Interviewer: The target is a KTSC domain-containing protein from the Bacteroidota/Chlorobiota group: MDLKWQEIGFDSDNIERIAHDGQKLYVEFKKTGKGYYYEDVSYEIFVRIMNKEVYSKSEGKPSFGATFNMLVIKSGFIGEQYR

The starting binder is a nanobody, with both chains numbered sequentially: QVQLQESGGGLVQAGGSLRLSCAASGRISSILATGWYRQAPGKEREFVATIASSGRTHYADSVKGRFTISRDNAKNTVYLQMNSLKPEDTAVYYCAAADIRKIIVFTINPDDYHYWGQGTQVTVSS

Modelled complex:
Amino acid sequence: MDLKWQEIGFDSDNIERIAHDGQKLYVEFKKTGKGYYYEDVSYEIFVRIMNKEVYSKSEGKPSFGATFNMLVIKSGFIGEQYR
Amino acid sequence: QVQLQESGGGLVQAGGSLRLSCAASGRISSILATGWYRQAPGKEREFVATIASSGRTHYADSVKGRFTISRDNAKNTVYLQMNSLKPEDTAVYYCAAADIRKIIVFTINPDDYHYWGQGTQVTVSS
């Protein structure tokens, strides 16, 4: 799968890398090494994640993980494991 | 903690319909999603459908077009309308709820559902 990965692990406590192929959001997690894709998550949501719109109190900064949690998980999108 | 109580199971002929209900009580504000799983004898538990607090729904391929999940927020109750029932739909149907405070990644994996009802039997005769 030739995705245009954003390698954000150096600046994220939880996420190693993230990508969007125009239809699906892909996220790979640092702790588990597992990857999930989310159908029908818009490219706009991906951009908002990349902008770190949500502040994380536990990380003490704007956060890819906090933004992903708010816009994708709390919105009820189902992740499907691919790795 | 959340308590879930299923109702509406029974015996129905193939081609018939049933509506299952799942009433939630307790700390319902923490529920991210409520869904249905089913288990036939000798088989693993199988995802059927889920509805998130946002209203977003997801269905297993085997039930798409035949089953509809819905929610009545005033009654804290989730419904599964099952139409065009087949003998292979025979199973114990379990209501399950996912707690938003415990979710890292939301999937159809049963491990993402933290509260479970006791189950209701659905039997579809040919």

Designer: All structures and binding effects here are computed predictions, not measurements.

Interviewer: In the first trial, would the binder edits H58L and V105Y be worth keeping?

Designer: No, predicted binding declines. CDR2 trades a polar histidine for leucine, and CDR3 a small valine for a large aromatic. Neither design can be placed reliably on the target, so contacts offer no explanation.

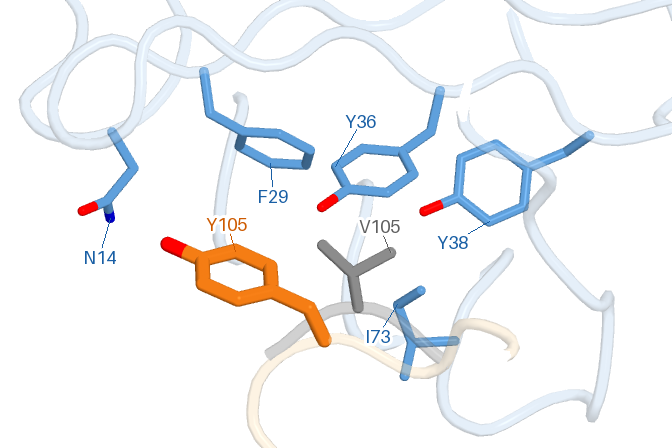
Binder edit V105Y is shown with the old side chain gray, the new one orange, and target residues, including F29, Y36 and Y38, blue. Here and below, any dashes link polar atoms that lie close in one sampled model; the discussion ignores those that don't recur across predictions.

Interviewer: How would you describe the impact of L32F with T107N?

Designer: Negative, the prediction suggests. CDR1 gains an aromatic ring, while a branched threonine in CDR3 becomes an amide. The binding geometry is uncertain, and either edit could be responsible.

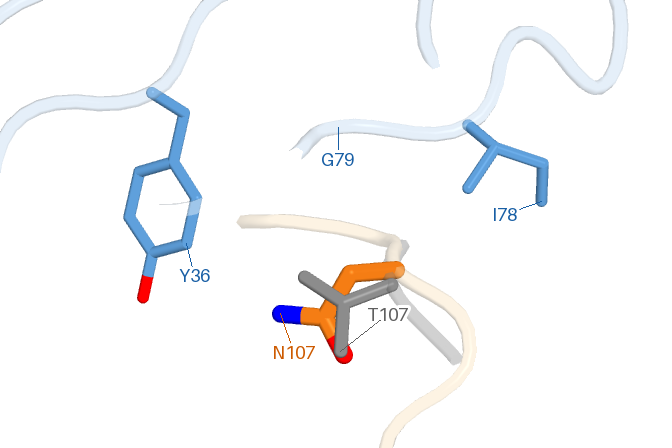
Binder edit T107N appears with target Y36, I78 and G79.

Interviewer: Does V105W weaken or strengthen the association?

Designer: It is predicted to weaken it. This time a bulky aromatic enters CDR3 alone, so position 105 may have limited room, though there is no dependable complex to confirm that.

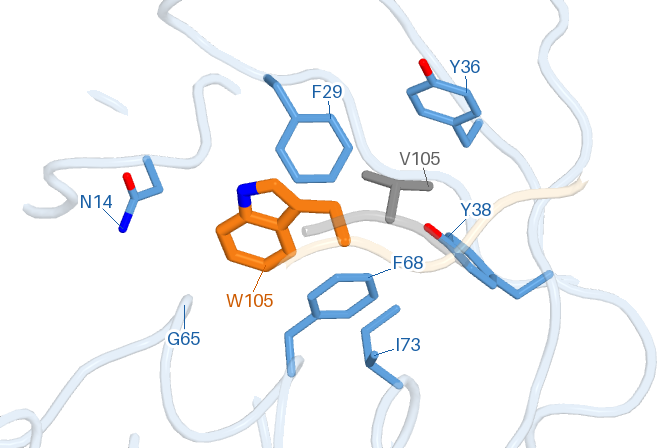
Binder edit V105W is drawn among target residues including F29, Y36, Y38 and F68.

Interviewer: How would binding shift if the binder took on I100L and K102L?

Designer: It is expected to stay about the same. These CDR3 edits move a side-chain branch and remove a positive charge, with the interface still unresolved. Neither is kept.

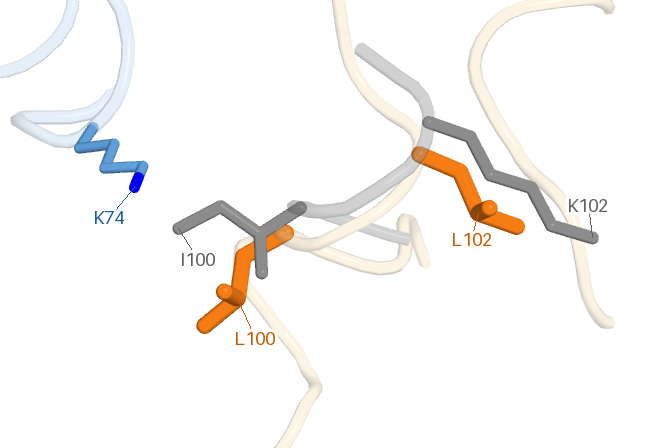
Binder edits I100L and K102L appear with target K74.

Interviewer: Does binding rise after L32E and V105I?

Designer: No, it is predicted to fall. CDR1 takes a negative charge in place of a hydrophobic side chain, and position 105 grows by one carbon. Their effects cannot be separated.

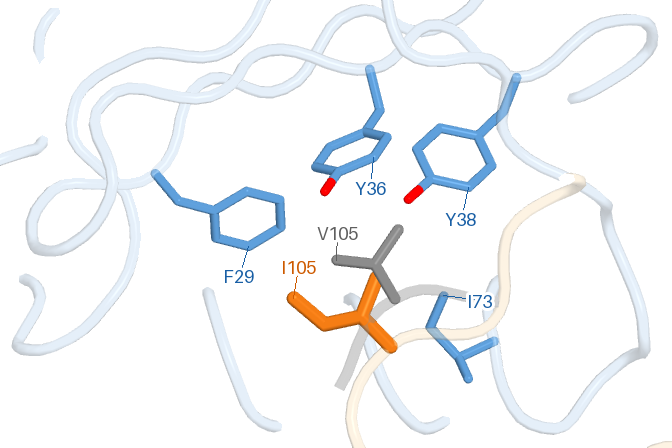
Binder edit V105I is shown with target F29, Y36, Y38 and I73.

Interviewer: Is binding worse or better with L32I?

Designer: Worse, as modelled. Isoleucine matches leucine in size but branches closer to the backbone. Shape may therefore matter in this part of CDR1, although no contacts can be trusted in either design.

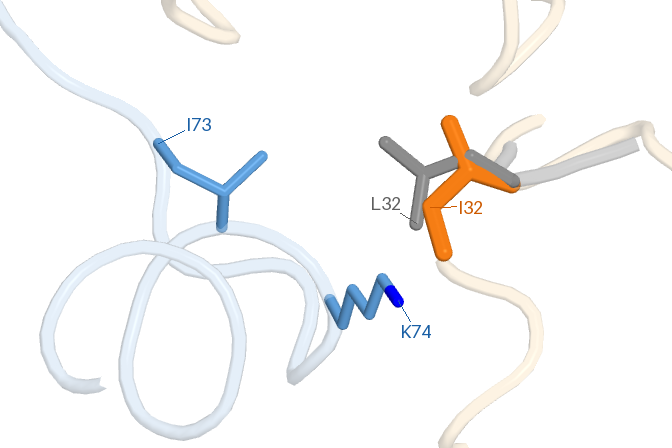
Binder edit L32I appears beside target I73 and K74.

Interviewer: If H58N were adopted, would it be worth keeping?

Designer: No, computed binding declines. Asparagine can still form hydrogen bonds but lacks histidine's ring. Without a settled placement for CDR2 on the target, the cause remains open.

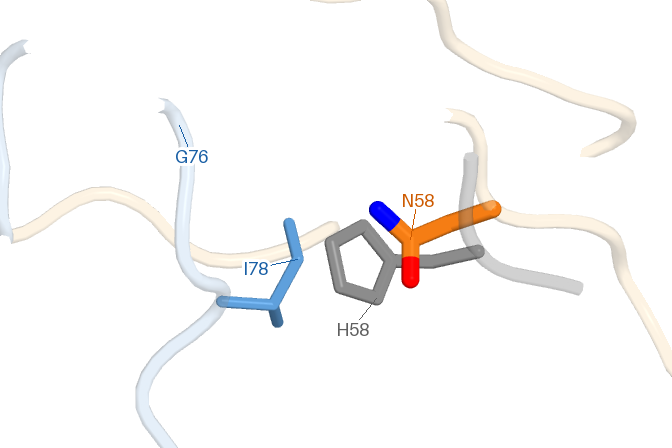
Binder edit H58N is drawn with target G76 and I78.

Interviewer: What impact does A52L have?

Designer: Most likely a negative one on predicted binding. Leucine adds considerable bulk at a small CDR2 position. Crowding is plausible, but the complex is too uncertain to show it.

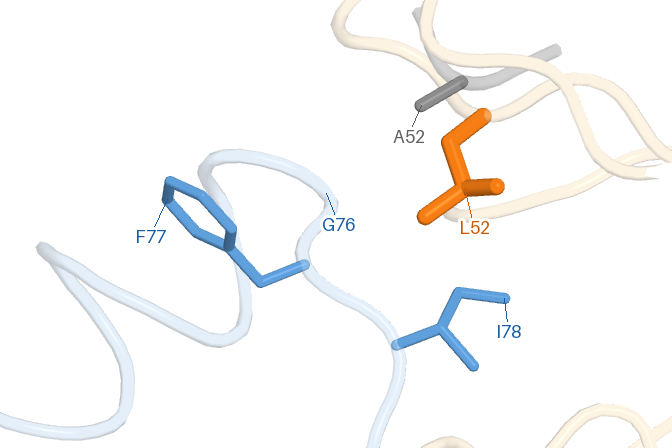
Binder edit A52L appears with target G76, F77 and I78.

Interviewer: Does the variant with I100L and T107I weaken or strengthen the association?

Designer: It weakens it in the prediction. Both edits are in CDR3, and the second replaces a hydroxyl with hydrocarbon. I100L also appears in the earlier neutral pair, but neither trial isolates it.

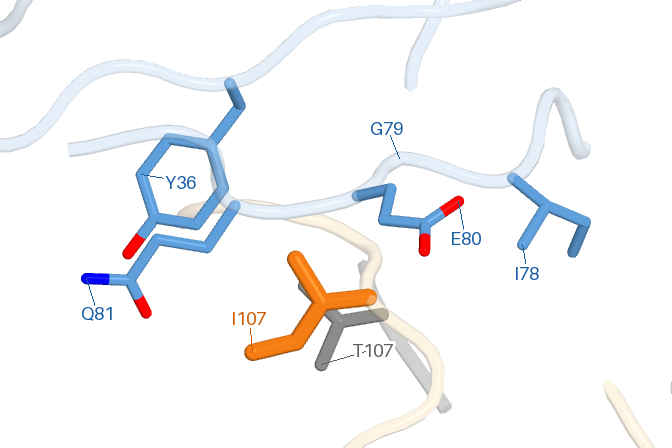
Binder edit T107I is shown with target residues including Y36, I78 and G79.

Interviewer: How would binding shift with T107Y?

Designer: It is expected to weaken. Tyrosine retains a hydroxyl but carries it on a much larger side chain. No reliable contacts explain the loss, and the starting design remains the parent sequence.

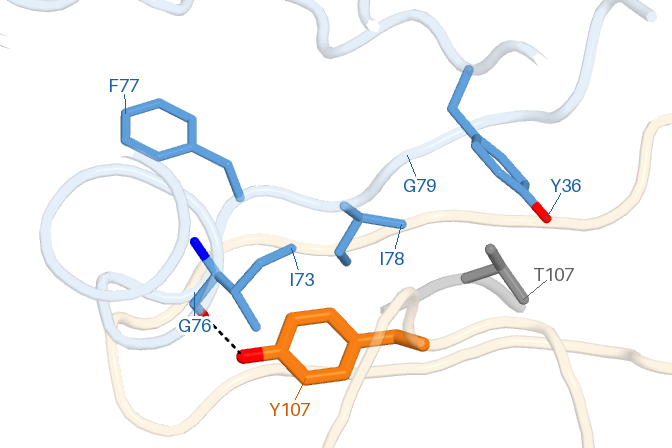
Binder edit T107Y is drawn among target residues including Y36, I73, I78 and G79.

Interviewer: Does binding rise after V105F and F106V?

Designer: No, modelled binding falls. The edits swap neighbouring CDR3 side chains, leaving the composition unchanged. Their order apparently matters, though how either version meets the target is unclear.

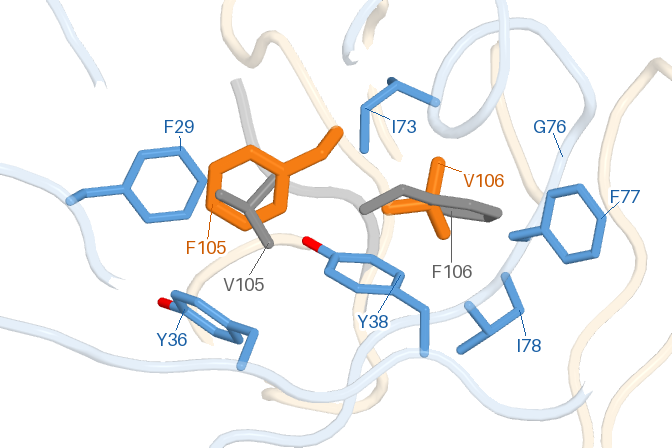
Binder edits V105F and F106V appear with target residues including F29, Y36, G76 and I78.

Interviewer: Is binding worse or better with F106L?

Designer: Far better, by prediction, and this becomes the parent sequence. With phenylalanine here, the binder has no well-defined position on the target. With leucine it does: L106 rests against target G76 and I78, and its backbone hydrogen-bonds to the backbone of target G79.

I infer that leucine offers enough hydrophobic surface for this target loop while letting the backbones approach, which a rigid ring may hinder. Smaller is not necessarily enough, since the variant with valine here fares worse, although V105F clouds that comparison.

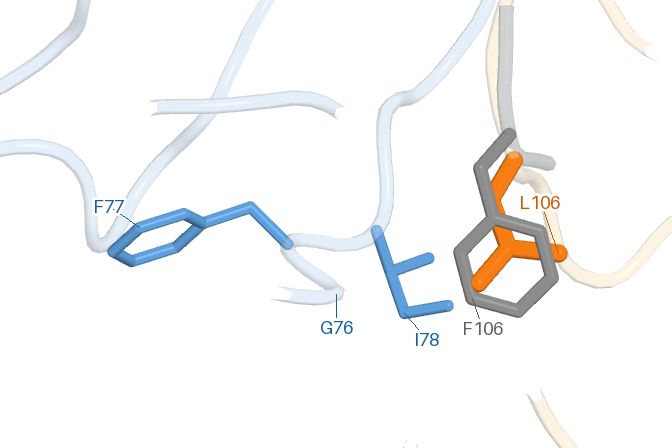
Binder edit F106L is shown with target G76, F77 and I78.

Interviewer: Would V105T be worth adding to that parent sequence?

Designer: No, predicted binding declines. The binder's V105 nestles among target F29, Y36, Y38 and I73. Threonine keeps the packing against Y36 and hydrogen-bonds to Y38, but gives up the other packing. Binder R56 also loses its hydrogen bond to the backbone of target S75. Valine and threonine are similar in shape, so this largely aromatic patch seems to prefer a methyl group to a hydroxyl.

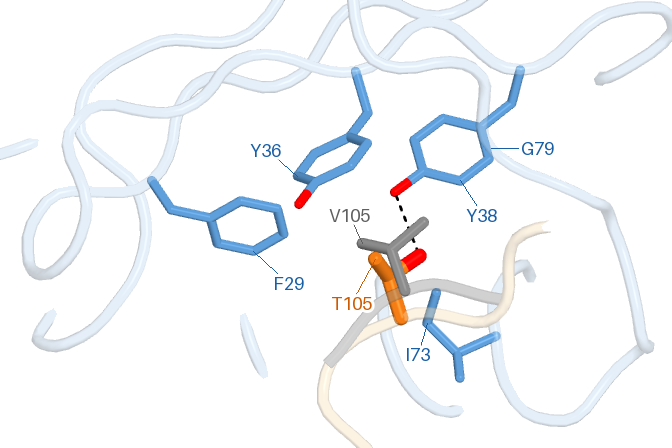
Binder edit V105T appears with target residues including F29, Y36, Y38 and I73.

Interviewer: How would you describe the impact of A52Q?

Designer: Strongly negative, according to the prediction. The binder's A52 only grazes target G76, and with glutamine there the complex is no longer well defined. A light contact need not mean spare room. Together with A52L, this suggests that position 52 needs to stay small, whether the replacement is polar or hydrophobic.

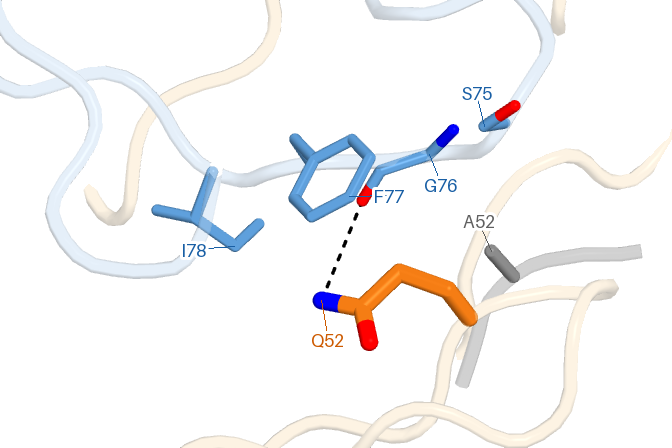
Binder edit A52Q is drawn with target S75, G76, F77 and I78.

Interviewer: Does S53E weaken or strengthen the association?

Designer: It strengthens the modelled association, so it joins F106L in the parent sequence. Neither serine nor glutamate at this CDR2 position holds a consistent contact with the target, so contacts do not explain the gain. Longer-range electrostatics or an effect on loop shape are only possibilities.

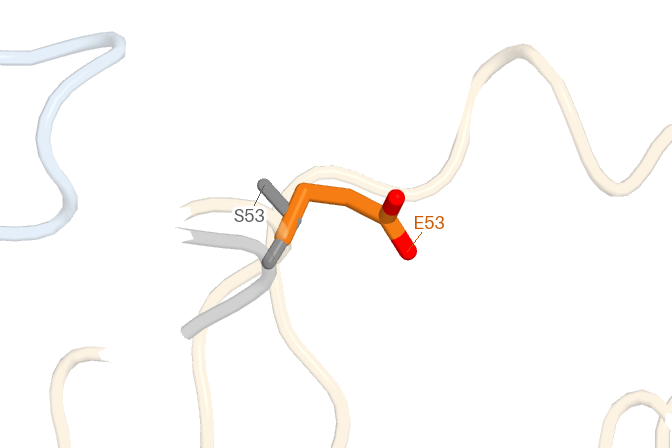
Binder edit S53E is shown with no target residue near enough to draw.

Interviewer: How would binding shift if the binder took on V105M?

Designer: It is expected to weaken. Methionine touches target F29, Y36 and I73, just as valine does in the current parent sequence, but other contacts change. Binder T50 gains contact with target I78, and binder A52 with target G76. Meanwhile, binder L32 loses target I73, and binder S54 loses both its packing against target S75 and its hydrogen bond to that residue's backbone. The longer side chain may nudge the binder into a less favorable seat.

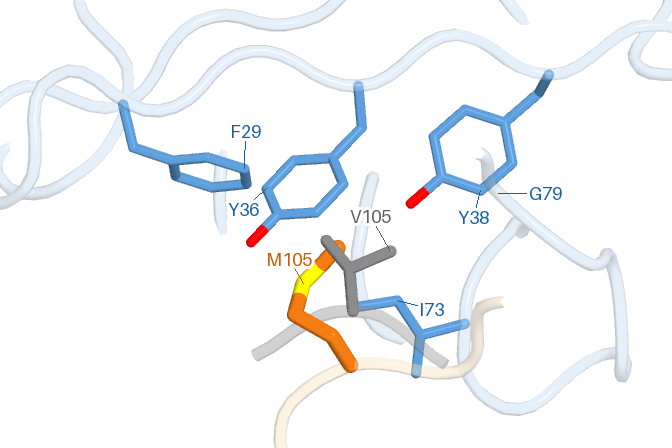
Binder edit V105M appears among target residues including F29, Y36, Y38 and I73.

Interviewer: Does binding rise after R56F?

Designer: No, computed binding stays about flat, and the parent sequence keeps arginine. In CDR2, R56 lies against target G76 and F77 and hydrogen-bonds to the backbone of target S75. Phenylalanine preserves that packing and reaches target D40, but its ring cannot make the bond. Binder L32 and A52 gain contact with target G76, while binder L32 and V105 lose target I73. The gains and losses may simply cancel.

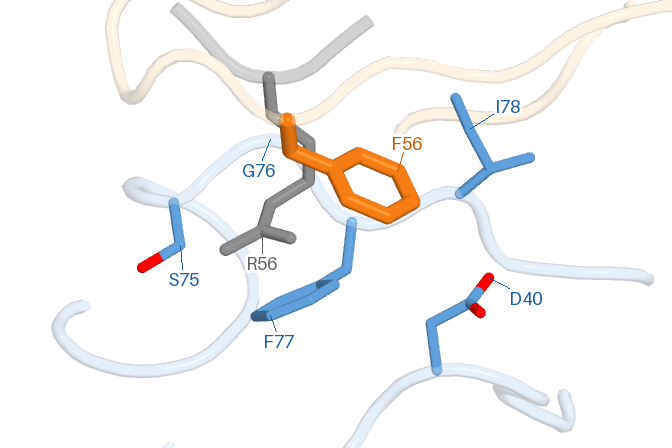
Binder edit R56F is drawn with target residues including D40, S75, G76 and F77.

Interviewer: Is binding worse or better with R101E and I104E?

Designer: Better, as predicted, and both CDR3 edits are kept. The binder's I104 contacts only target F29. Glutamate retains that contact and also packs against target T32 and Y36, hydrogen-bonding to both. Binder V105 regains target Y38 as well.

Glutamate plausibly suits this spot because its short carbon stem can lie against a ring while its carboxylate accepts bonds from hydroxyls. Binder position 101 has no persistent target contact before or after, but it does reverse charge, so the gain belongs to the pair.

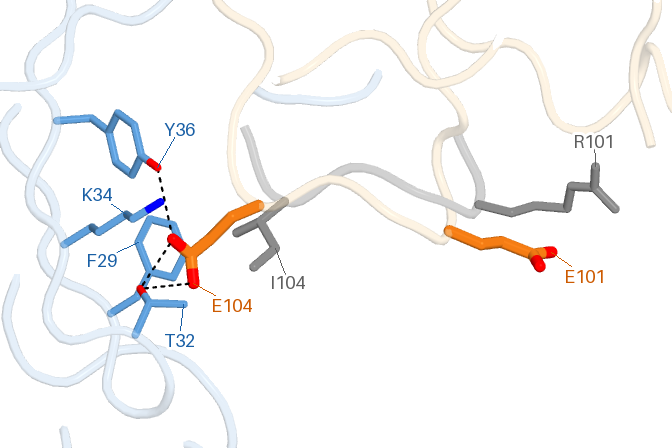
Binder edits I104E and R101E appear with target F29, T32, K34 and Y36.

Interviewer: Which design is best overall?

Designer: The one carrying S53E, R101E, I104E and F106L. Its interface is confidently modelled, and it is predicted to bind far better than the start.

Its sequence is: QVQLQESGGGLVQAGGSLRLSCAASGRISSILATGWYRQAPGKEREFVATIAESGRTHYADSVKGRFTISRDNAKNTVYLQMNSLKPEDTAVYYCAAADIEKIEVLTINPDDYHYWGQGTQVTVSS

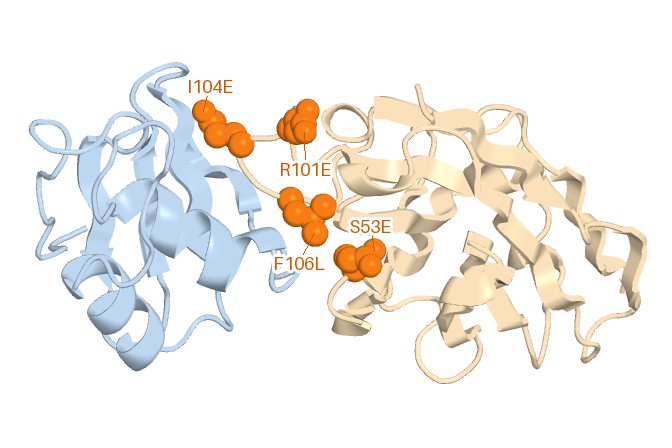
The whole final complex shows the target in pale blue and the binder in pale orange, with side chains that differ from the start as orange spheres.

Interviewer: What does this target want from a binder?

Designer: The predictions favor a closely fitted CDR3. That means leucine at 106 against target G76 and I78, with a backbone bond to target G79, and compact, nonpolar valine at 105 against target F29, Y36 and Y38. On either side, binder E104 hydrogen-bonds to target T32 and Y36, and binder T107 meets target Y36 and G79.

CDR2 covers the target loop from S75 to I78. Binder A52 sits against target G76, binder S54 and R56 bond to the backbone of target S75, and binder T50 and H58 touch target I78. Phenylalanine does about as well as arginine at 56. In CDR1, L32 supplies hydrophobic contact with target I73 and K74. The favored design also has glutamates at 53 and 101 without steady contacts, the latter assessed only alongside I104E.

The predictions argue against bulk at binder position 52, larger or polar side chains at 105, and phenylalanine at 106. The replacements tried at 32, 58 and 107 also fare worse, though only in designs whose placement is uncertain. Overall, they favor side chains of matching size, with polar groups where the target offers partners, over added hydrophobic bulk.